# Reading a minibinder's interface with YbeY, swap by swap

The starting design is a 63-residue minibinder that sets its first and third helices against the endoribonuclease YbeY from Myxococcota.

Target sequence: MRERGRGVGCAAMAVLISVEGLSRPAMRASDVRARGERMLQAMRLGDRELSILLCDDATIHALNRDYRHKDKPTDVLAFAMMEGEQSGHAPGVLGDVVISLDTAARQAREHARSLEAEVTTLLAHGVLHLLGLDHRDRTEERRMTARTDLLRAAAKPRRKGSRDRSGSP

Starting binder: MIKVKVSELNSVLLYLFAVKYGLAEENNPEQEIDLEELKKLAEEYGEKRLVKKVKILEKIVKQ

Predicted complex (target, then binder):
Amino acid sequence: MRERGRGVGCAAMAVLISVEGLSRPAMRASDVRARGERMLQAMRLGDRELSILLCDDATIHALNRDYRHKDKPTDVLAFAMMEGEQSGHAPGVLGDVVISLDTAARQAREHARSLEAEVTTLLAHGVLHLLGLDHRDRTEERRMTARTDLLRAAAKPRRKGSRDRSGSP
Amino acid sequence: MIKVKVSELNSVLLYLFAVKYGLAEENNPEQEIDLEELKKLAEEYGEKRLVKKVKILEKIVKQ
Repeated sequence: MRERGRGVGCAAMAVLISVEGLSRPAMRASDVRARGERMLQAMRLGDRELSILLCDDATIHALNRDYRHKDKPTDVLAFAMMEGEQSGHAPGVLGDVVISLDTAARQAREHARSLEAEVTTLLAHGVLHLLGLDHRDRTEERRMTARTDLLRAAAKPRRKGSRDRSGSP
Repeated sequence: MIKVKVSELNSVLLYLFAVKYGLAEENNPEQEIDLEELKKLAEEYGEKRLVKKVKILEKIVKQ
């Protein structure tokens, strides 16, 4: 039985990031992209393409209303290339996650979190939705929460532990 | 000759690309666009990831 068909080469299969409606985003796009890459690697999906759009409220509202015909406030949208139960089996492409940094900033303040923590949580939720892991099963909802926590932890930059190094810079 | 509504593009990046190069109008989810034309344009700009997304969408639409 061969468990492994792919390996380290998946690091070149990238998270694509775009910015719309923000001239000076409060969180760097490169930081969000790196967090997405770490999330995919932690799920052993580093060979999959993920596209992230960071935007303002006006952009995400227009996308939600006019593109998807849903007139509801939202902080994140997820667009799977193969919707439904097959989304986790789509070869090579997971899909797109759209995050409003304006809404994330307000939610971060309301939740007493950093913007970075809030954006990371939203990104994790979007990725899990692309994988179809948020099914209508209460057991899966608890696993969804646990997986979100794991993705959030994996997404943080790993500074070879300031504890592991006595004079960490 | 495969046409889809803008609301049936399953990729925000395909949508934004189509708008940027004039194949799709903003705020018009019922507009139909030609997937072959979108694919050729993505190829012209070297957007290999978008070409892949169009090919996937073509399969979905053909059923």

The binder's helix 1 lies across the target's strand residues Ser51, Leu53, Phe79, Asp96 and Val98 and reaches the helical Leu63 and Tyr67. Its helix 3 meets the target's Leu16, Glu49, Met81 and Val93. The binder's Ser11 and Lys53 both engage target Asp96.

All structures and binding outcomes here are predictions from modeled complexes, not measurements. Each variant is built on the current lead, and its swaps carry forward only if predicted binding improves.

## The start of helix 1

The first variant combines V12P, L13I and K52R. Binder Val12 sits among target Leu53, Leu63, Phe79, Asp96 and Val98, while binder Leu13 touches target Ser51 and Lys52 touches target Val93. With these swaps, binding is expected to increase, and this becomes the current lead. Pro12 keeps most of the valine's neighbors, Ile13 adds target Leu53, and Arg52 forms a salt bridge with target Glu49. Proline suits a helix's first turn, but no swap can be credited alone.

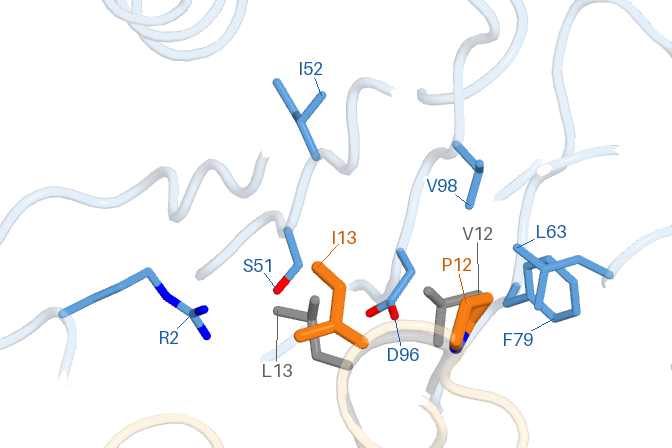
V12P and L13I near target Ser51, Leu63, Phe79 and Asp96, with old side chains gray, new ones orange and target residues blue. Dashes in these pictures mark polar contacts in a single prediction; some don't hold up in repeat predictions, and the text doesn't count them.

N10V replaces a binder loop asparagine that hydrogen-bonds to the backbone of target Ala80. Placed in the current lead, it shifts predicted binding unfavorably. Valine rests against target Met81, which apparently does not repay the lost hydrogen bond.

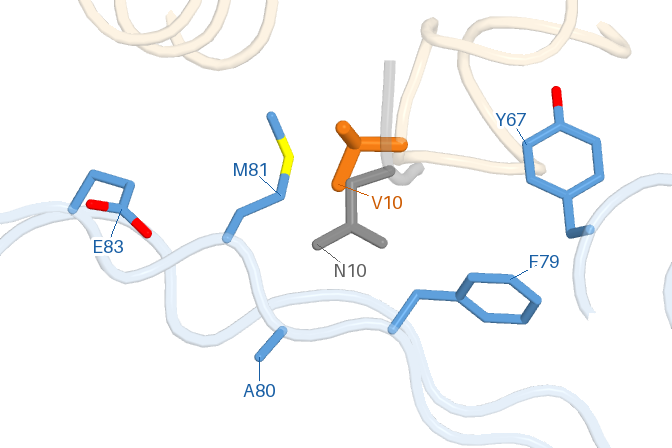
N10V beside target Phe79, Ala80 and Met81.

## Helix 3 and its neighbors

Next come R49M and I60K. Binder Arg49 hydrogen-bonds to the backbone of target Met13 and Val15 and lies against Leu16 and Glu49, while binder Ile60 touches target Met82. This variant is predicted to bind more strongly, and it takes over as the current lead. Met49 lies along target Val15, Leu16 and Glu49, and Lys60 hydrogen-bonds to the backbone of target Met81. Methionine may suit that partly greasy patch, though either swap could be responsible.

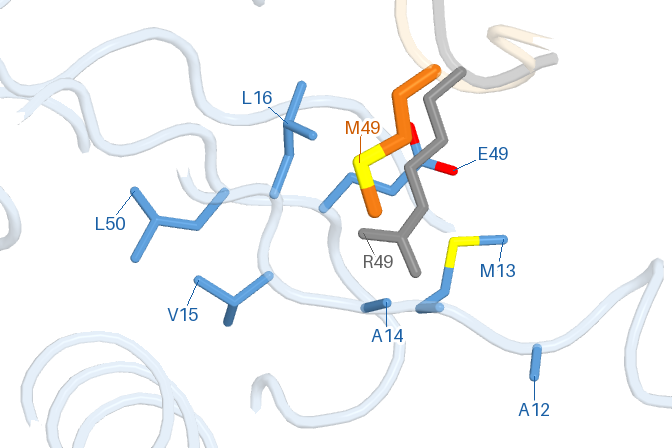
R49M among target Val15, Leu16 and Glu49.

K60Y changes the binder lysine that now bonds to target Met81. Adding it should make no real difference to predicted binding, so Lys60 stays. Tyrosine finds no lasting partner, which suggests that the hydrogen bond is worth little.

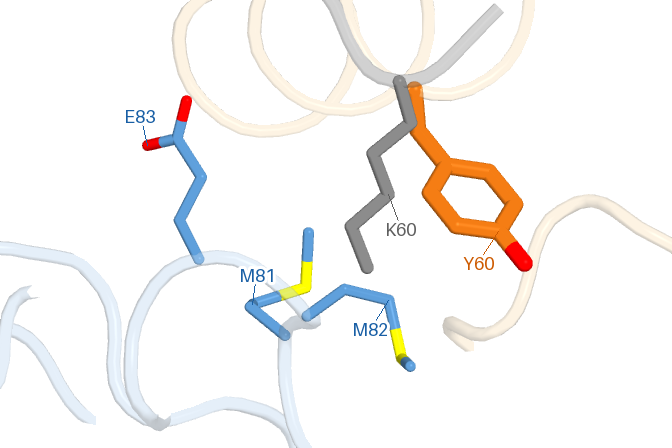
K60Y near target Met81, Met82 and Glu83.

L16K, M49H and I56L arrive together. Binder Leu16 touches target Glu20 and Leu53, Met49 covers target Val15, Leu16 and Glu49, and Ile56 meets target Met81 and Val93. In terms of predicted binding, this is a step backward. Lys16 loses target Leu53 and His49 loses target Val15, while Leu56 keeps both partners. Reduced nonpolar contact is a plausible cause.

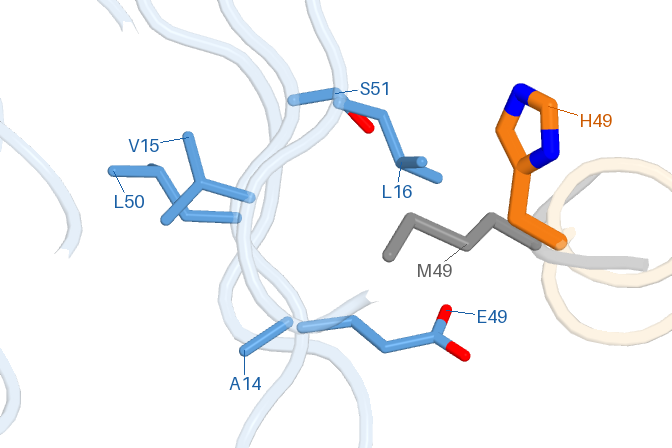
M49H beside target Val15, Leu16 and Glu49.

Another variant carries Y15F, K48R and K53A. Binder Tyr15 grazes target Leu63 and Tyr67, and Lys48 brushes target Gly9 and Cys10. Binder Lys53 hydrogen-bonds to target Ser51, touches Met81 and forms a salt bridge with Asp96. Binding is expected to fall sharply. The model cannot place this binder reliably, so there are no new contacts to read. Losing the well-connected Lys53 is the main suspect, though unproven.

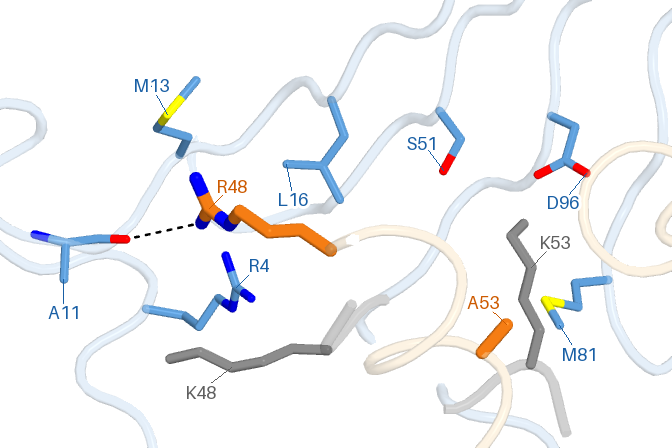
K53A and K48R, with target residues including Ser51, Met81 and Asp96.

## The central strands and their rim

I13N, K20R and K53M are tried together. Binder Ile13 lies against target Ser51, Ile52, Leu53 and Asp96, Lys20 has no regular partner, and Lys53 holds target Ser51, Met81 and Asp96. The combination shifts predicted binding unfavorably. The binder docks differently, with Asn13 bonding to target Asp96 and the backbone of Phe79, Ala80 and Met82. Arg20 pairs with target Glu85, and Met53 only skims the strands. The new polar contacts seem not to replace the original anchors.

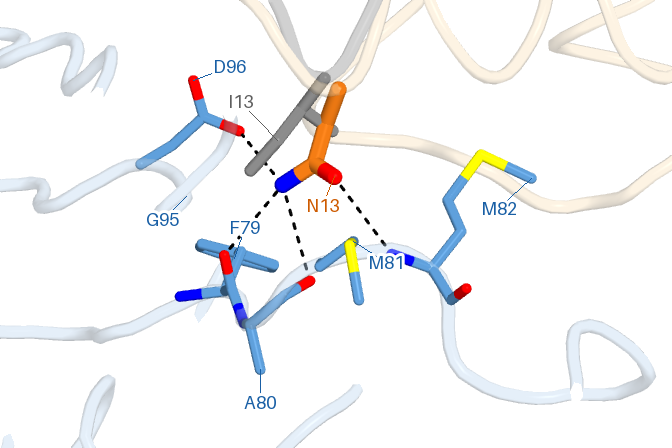
I13N near target Phe79, Ala80, Met82 and Asp96, with the old binder laid onto the new pose.

I13K alone changes the same binder isoleucine on the target's strands. This variant is predicted to bind far more weakly than the current lead. Lysine turns to target Ser18, and the backbone hydrogen bond from position 13 to target Asp96 disappears. So do the hydrogen bonds from binder Ser11 to target Asp96 and from binder Lys53 to target Ser51. A long, charged side chain here seems to unsettle the surrounding network.

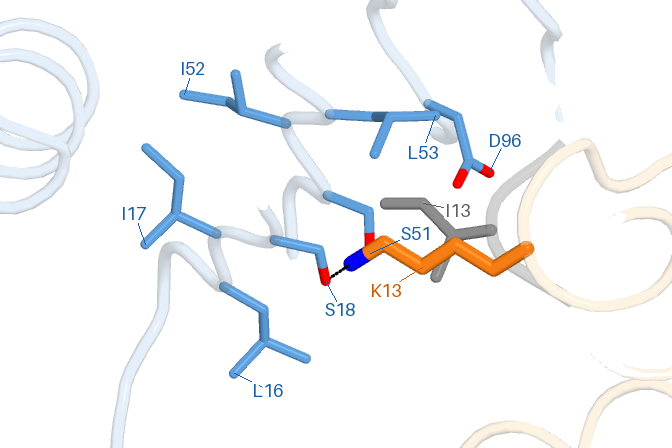
I13K among target Ser18, Ser51, Leu53 and Asp96.

I56S replaces the binder isoleucine lying against target Met81 and Val93. Adding it is expected to weaken binding. Serine scarcely reaches Met81 and misses Val93, probably being too small and polar to cover them.

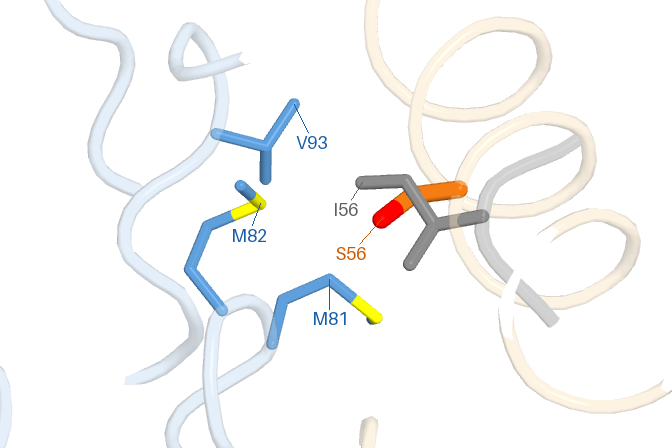
I56S beside target Met81, Met82 and Val93.

Y15I changes the binder tyrosine that only grazes target Leu63 and Tyr67. For predicted binding it is an improvement, and it becomes the current lead. Ile15 settles against target Tyr67, as do binder Val6, Ser7 and Pro29, although backbone hydrogen bonds involving binder Val6 and Lys60 are lost. The smaller side chain may let these residues close around the target's ring.

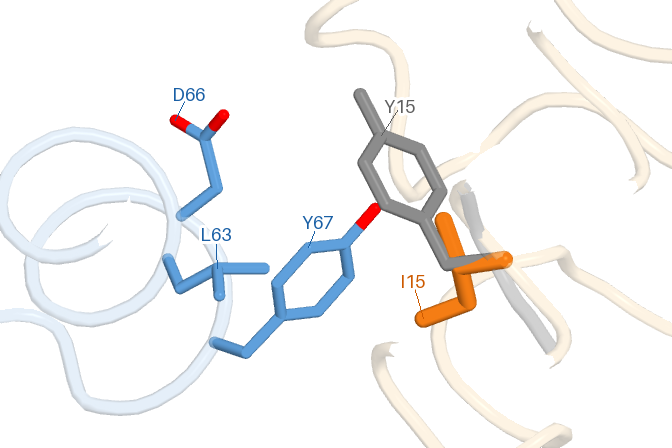
Y15I next to target Leu63, Asp66 and Tyr67.

I13N now comes by itself, with binder Ile13 touching target Ser18, Ser51, Ile52 and Leu53. Binding is expected to decrease. Asparagine hydrogen-bonds to target Ser51 and keeps the backbone bond to Asp96, but loses the other three neighbors. Nonpolar coverage seems to matter more here than an extra hydrogen bond.

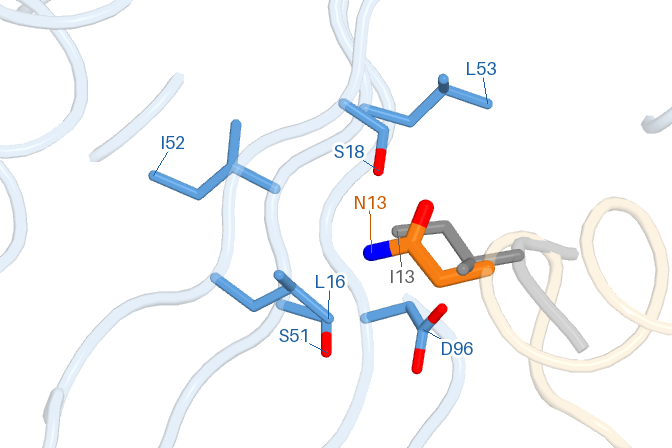
I13N among target Ser18, Ser51, Ile52 and Leu53.

S7L is then paired with I13N. Binder Ser7 touches target Tyr67, and Ile13 covers the strands. Placed in the current lead, the pair moves predicted binding downward. Leu7 still meets Tyr67 and Asn13 again retreats to target Ser51, so the leucine offers no evident rescue.

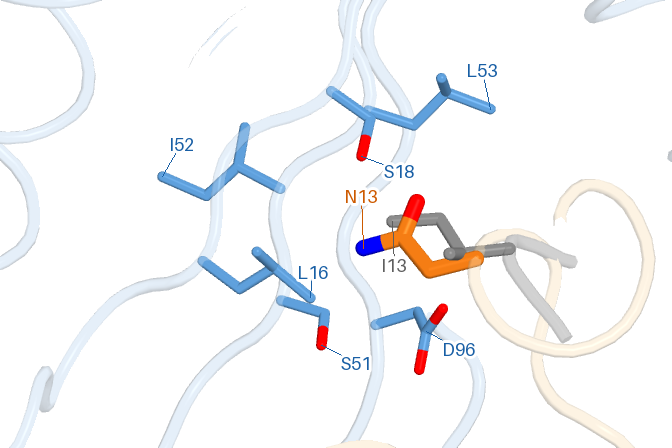
I13N, from the variant with S7L, near target Ser51, Leu53 and Asp96.

## Around target Phe79 and Glu49

P12H and P29W replace two binder prolines. Pro12 nestles among target Leu63, Phe79, Asp96 and Val98, and Pro29 touches target Tyr67. This variant is expected to show much weaker binding. The binder shifts position, with His12 against target Phe79, Ala80 and Met81, and Trp29 just brushing Met81. The larger rings may not fit where the prolines sit, though their effects cannot be separated.

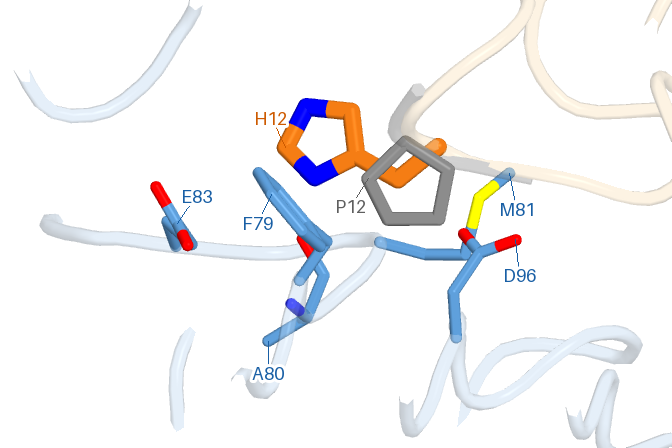
P12H near target Phe79, Ala80 and Met81, with the old binder laid onto the new pose.

R52Y changes the binder arginine that forms a salt bridge with target Glu49. Adding it makes predicted binding much weaker. Tyrosine rests on target Val93 and leaves Glu49, so the lost charge pair is the likely cause.

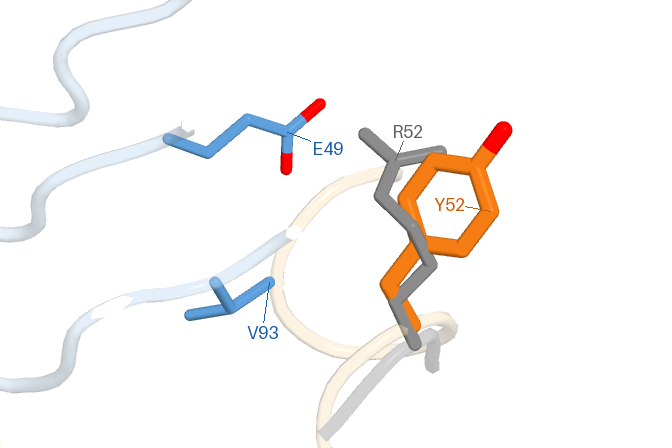
R52Y with target Glu49 and Val93.

## Helix 1 along the strands

I13N is combined with K62Q. Binder Ile13 covers the strands around target Ser51, while Lys62 has no steady partner. In terms of predicted binding, the pair is a step back. Gln62 also stays clear of the target and Asn13 bonds to Ser51, so the result probably reflects position 13.

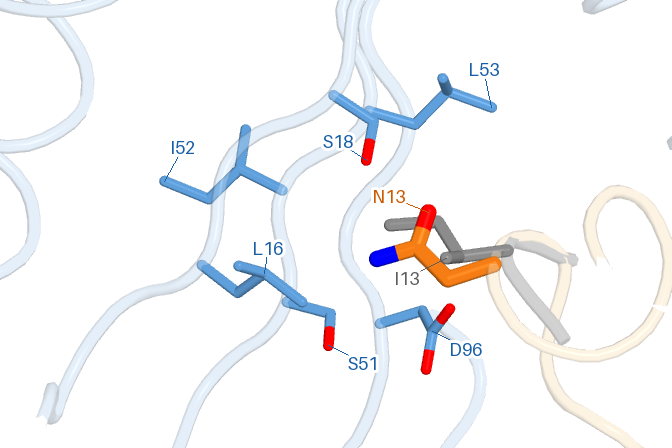
I13N, from the variant with K62Q, beside target Ser51, Ile52 and Leu53.

L16Q replaces the binder leucine touching target Glu20 and Leu53. Binding is expected to drop relative to the current lead. Glutamine hydrogen-bonds to target Ser18 and the backbone of Val19 but leaves Leu53. As with lysine here, giving up that nonpolar contact appears costly.

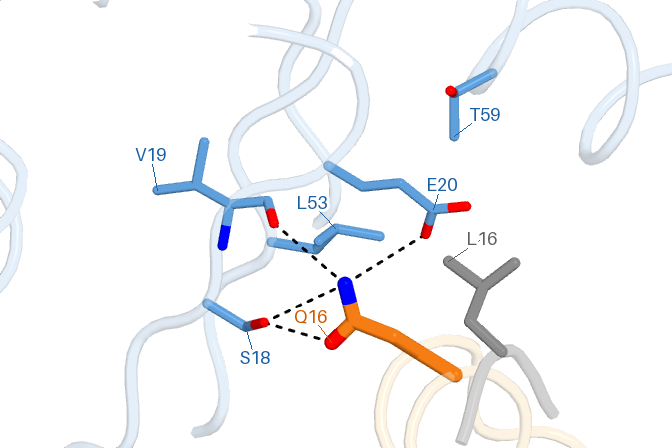
L16Q among target Ser18, Val19, Glu20 and Leu53.

I13N and L16F together change both binder residues that lie over target Leu53. They shift predicted binding strongly for the worse. Asn13 bonds to target Ser51 as before, while Phe16 keeps target Glu20 and Leu53 and adds Thr59 and Leu63. The loss exceeds that of I13N alone, so phenylalanine seems to hurt in this pairing. Its added contacts do not explain why.

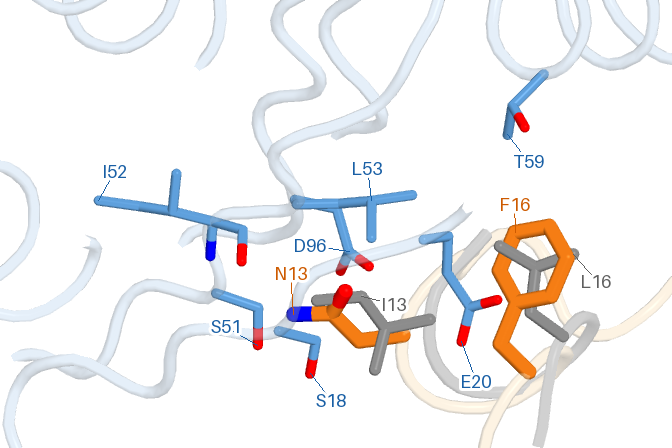
I13N and L16F near target Glu20, Ser51, Leu53 and Thr59.

I13N also appears with E26K and K48E. Binder Ile13 sits on the strands, whereas Glu26 and Lys48 have no steady target contact. This variant is predicted to bind more weakly. Neither reversed charge finds a partner and Asn13 repeats its bond to target Ser51, so the lost isoleucine is probably explanation enough.

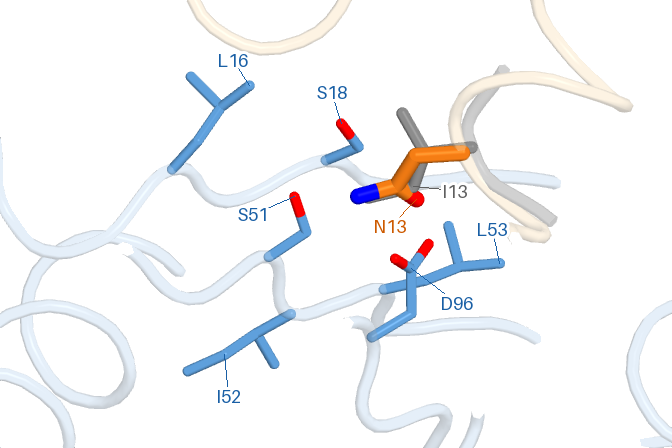
I13N, from the variant with E26K and K48E, near target Ser18, Ser51 and Asp96.

S11A changes the binder serine that hydrogen-bonds to target Asp96. Adding it is expected to loosen binding. Alanine makes only glancing contact with target Met81 and Asp96, which suggests that the serine's hydroxyl is what counts.

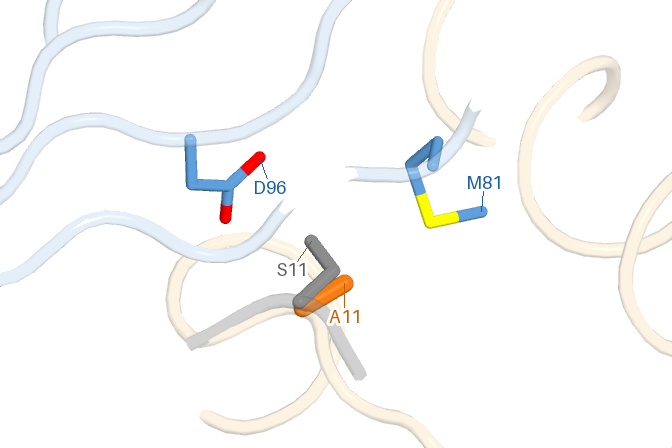
S11A beside target Met81 and Asp96.

## What this surface asks of a binder

The best design overall carries V12P, L13I, Y15I, R49M, K52R and I60K. It is predicted to bind far better than the starting design, with a confidently modeled interface.

Final binder: MIKVKVSELNSPILILFAVKYGLAEENNPEQEIDLEELKKLAEEYGEKMLVRKVKILEKKVKQ

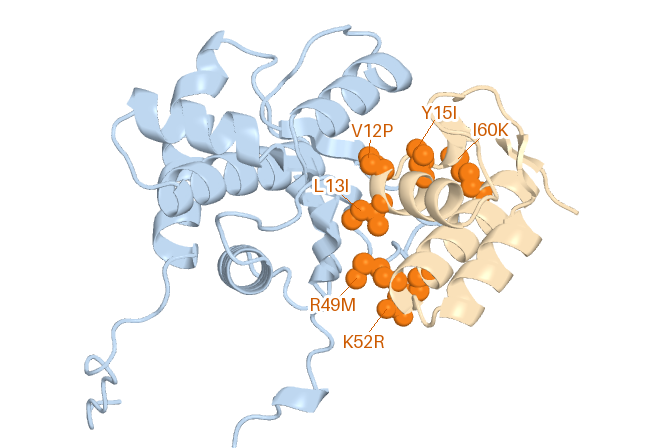
The whole final complex, with the target pale blue, the binder pale orange and side chains that differ from the start as orange spheres.

The predictions favor compact nonpolar side chains on the binder's helix 1: Pro12 against target Leu63, Phe79 and Val98, Ile13 and Leu16 over target Leu53, and Ile15 against target Tyr67. On helix 3 they favor Ile56 across target Met81 and Val93, with less direct support for Met49 beside target Leu16.

They also favor a few well-placed polar groups. Target Asp96 takes bonds from the binder's Ser11, Lys53 and position 13 backbone, although Lys53 is never changed alone. Binder Asn10 bonds to the backbone of target Ala80, and binder Arg52 pairs with target Glu49. Position 60 appears more tolerant.

The predictions argue against polar or charged side chains at binder positions 13 and 16, serine at 56, and removing the polar groups at 10, 11 or 52. Bulky rings at 12, 16 and 29 also look risky, though each is tested only alongside another swap.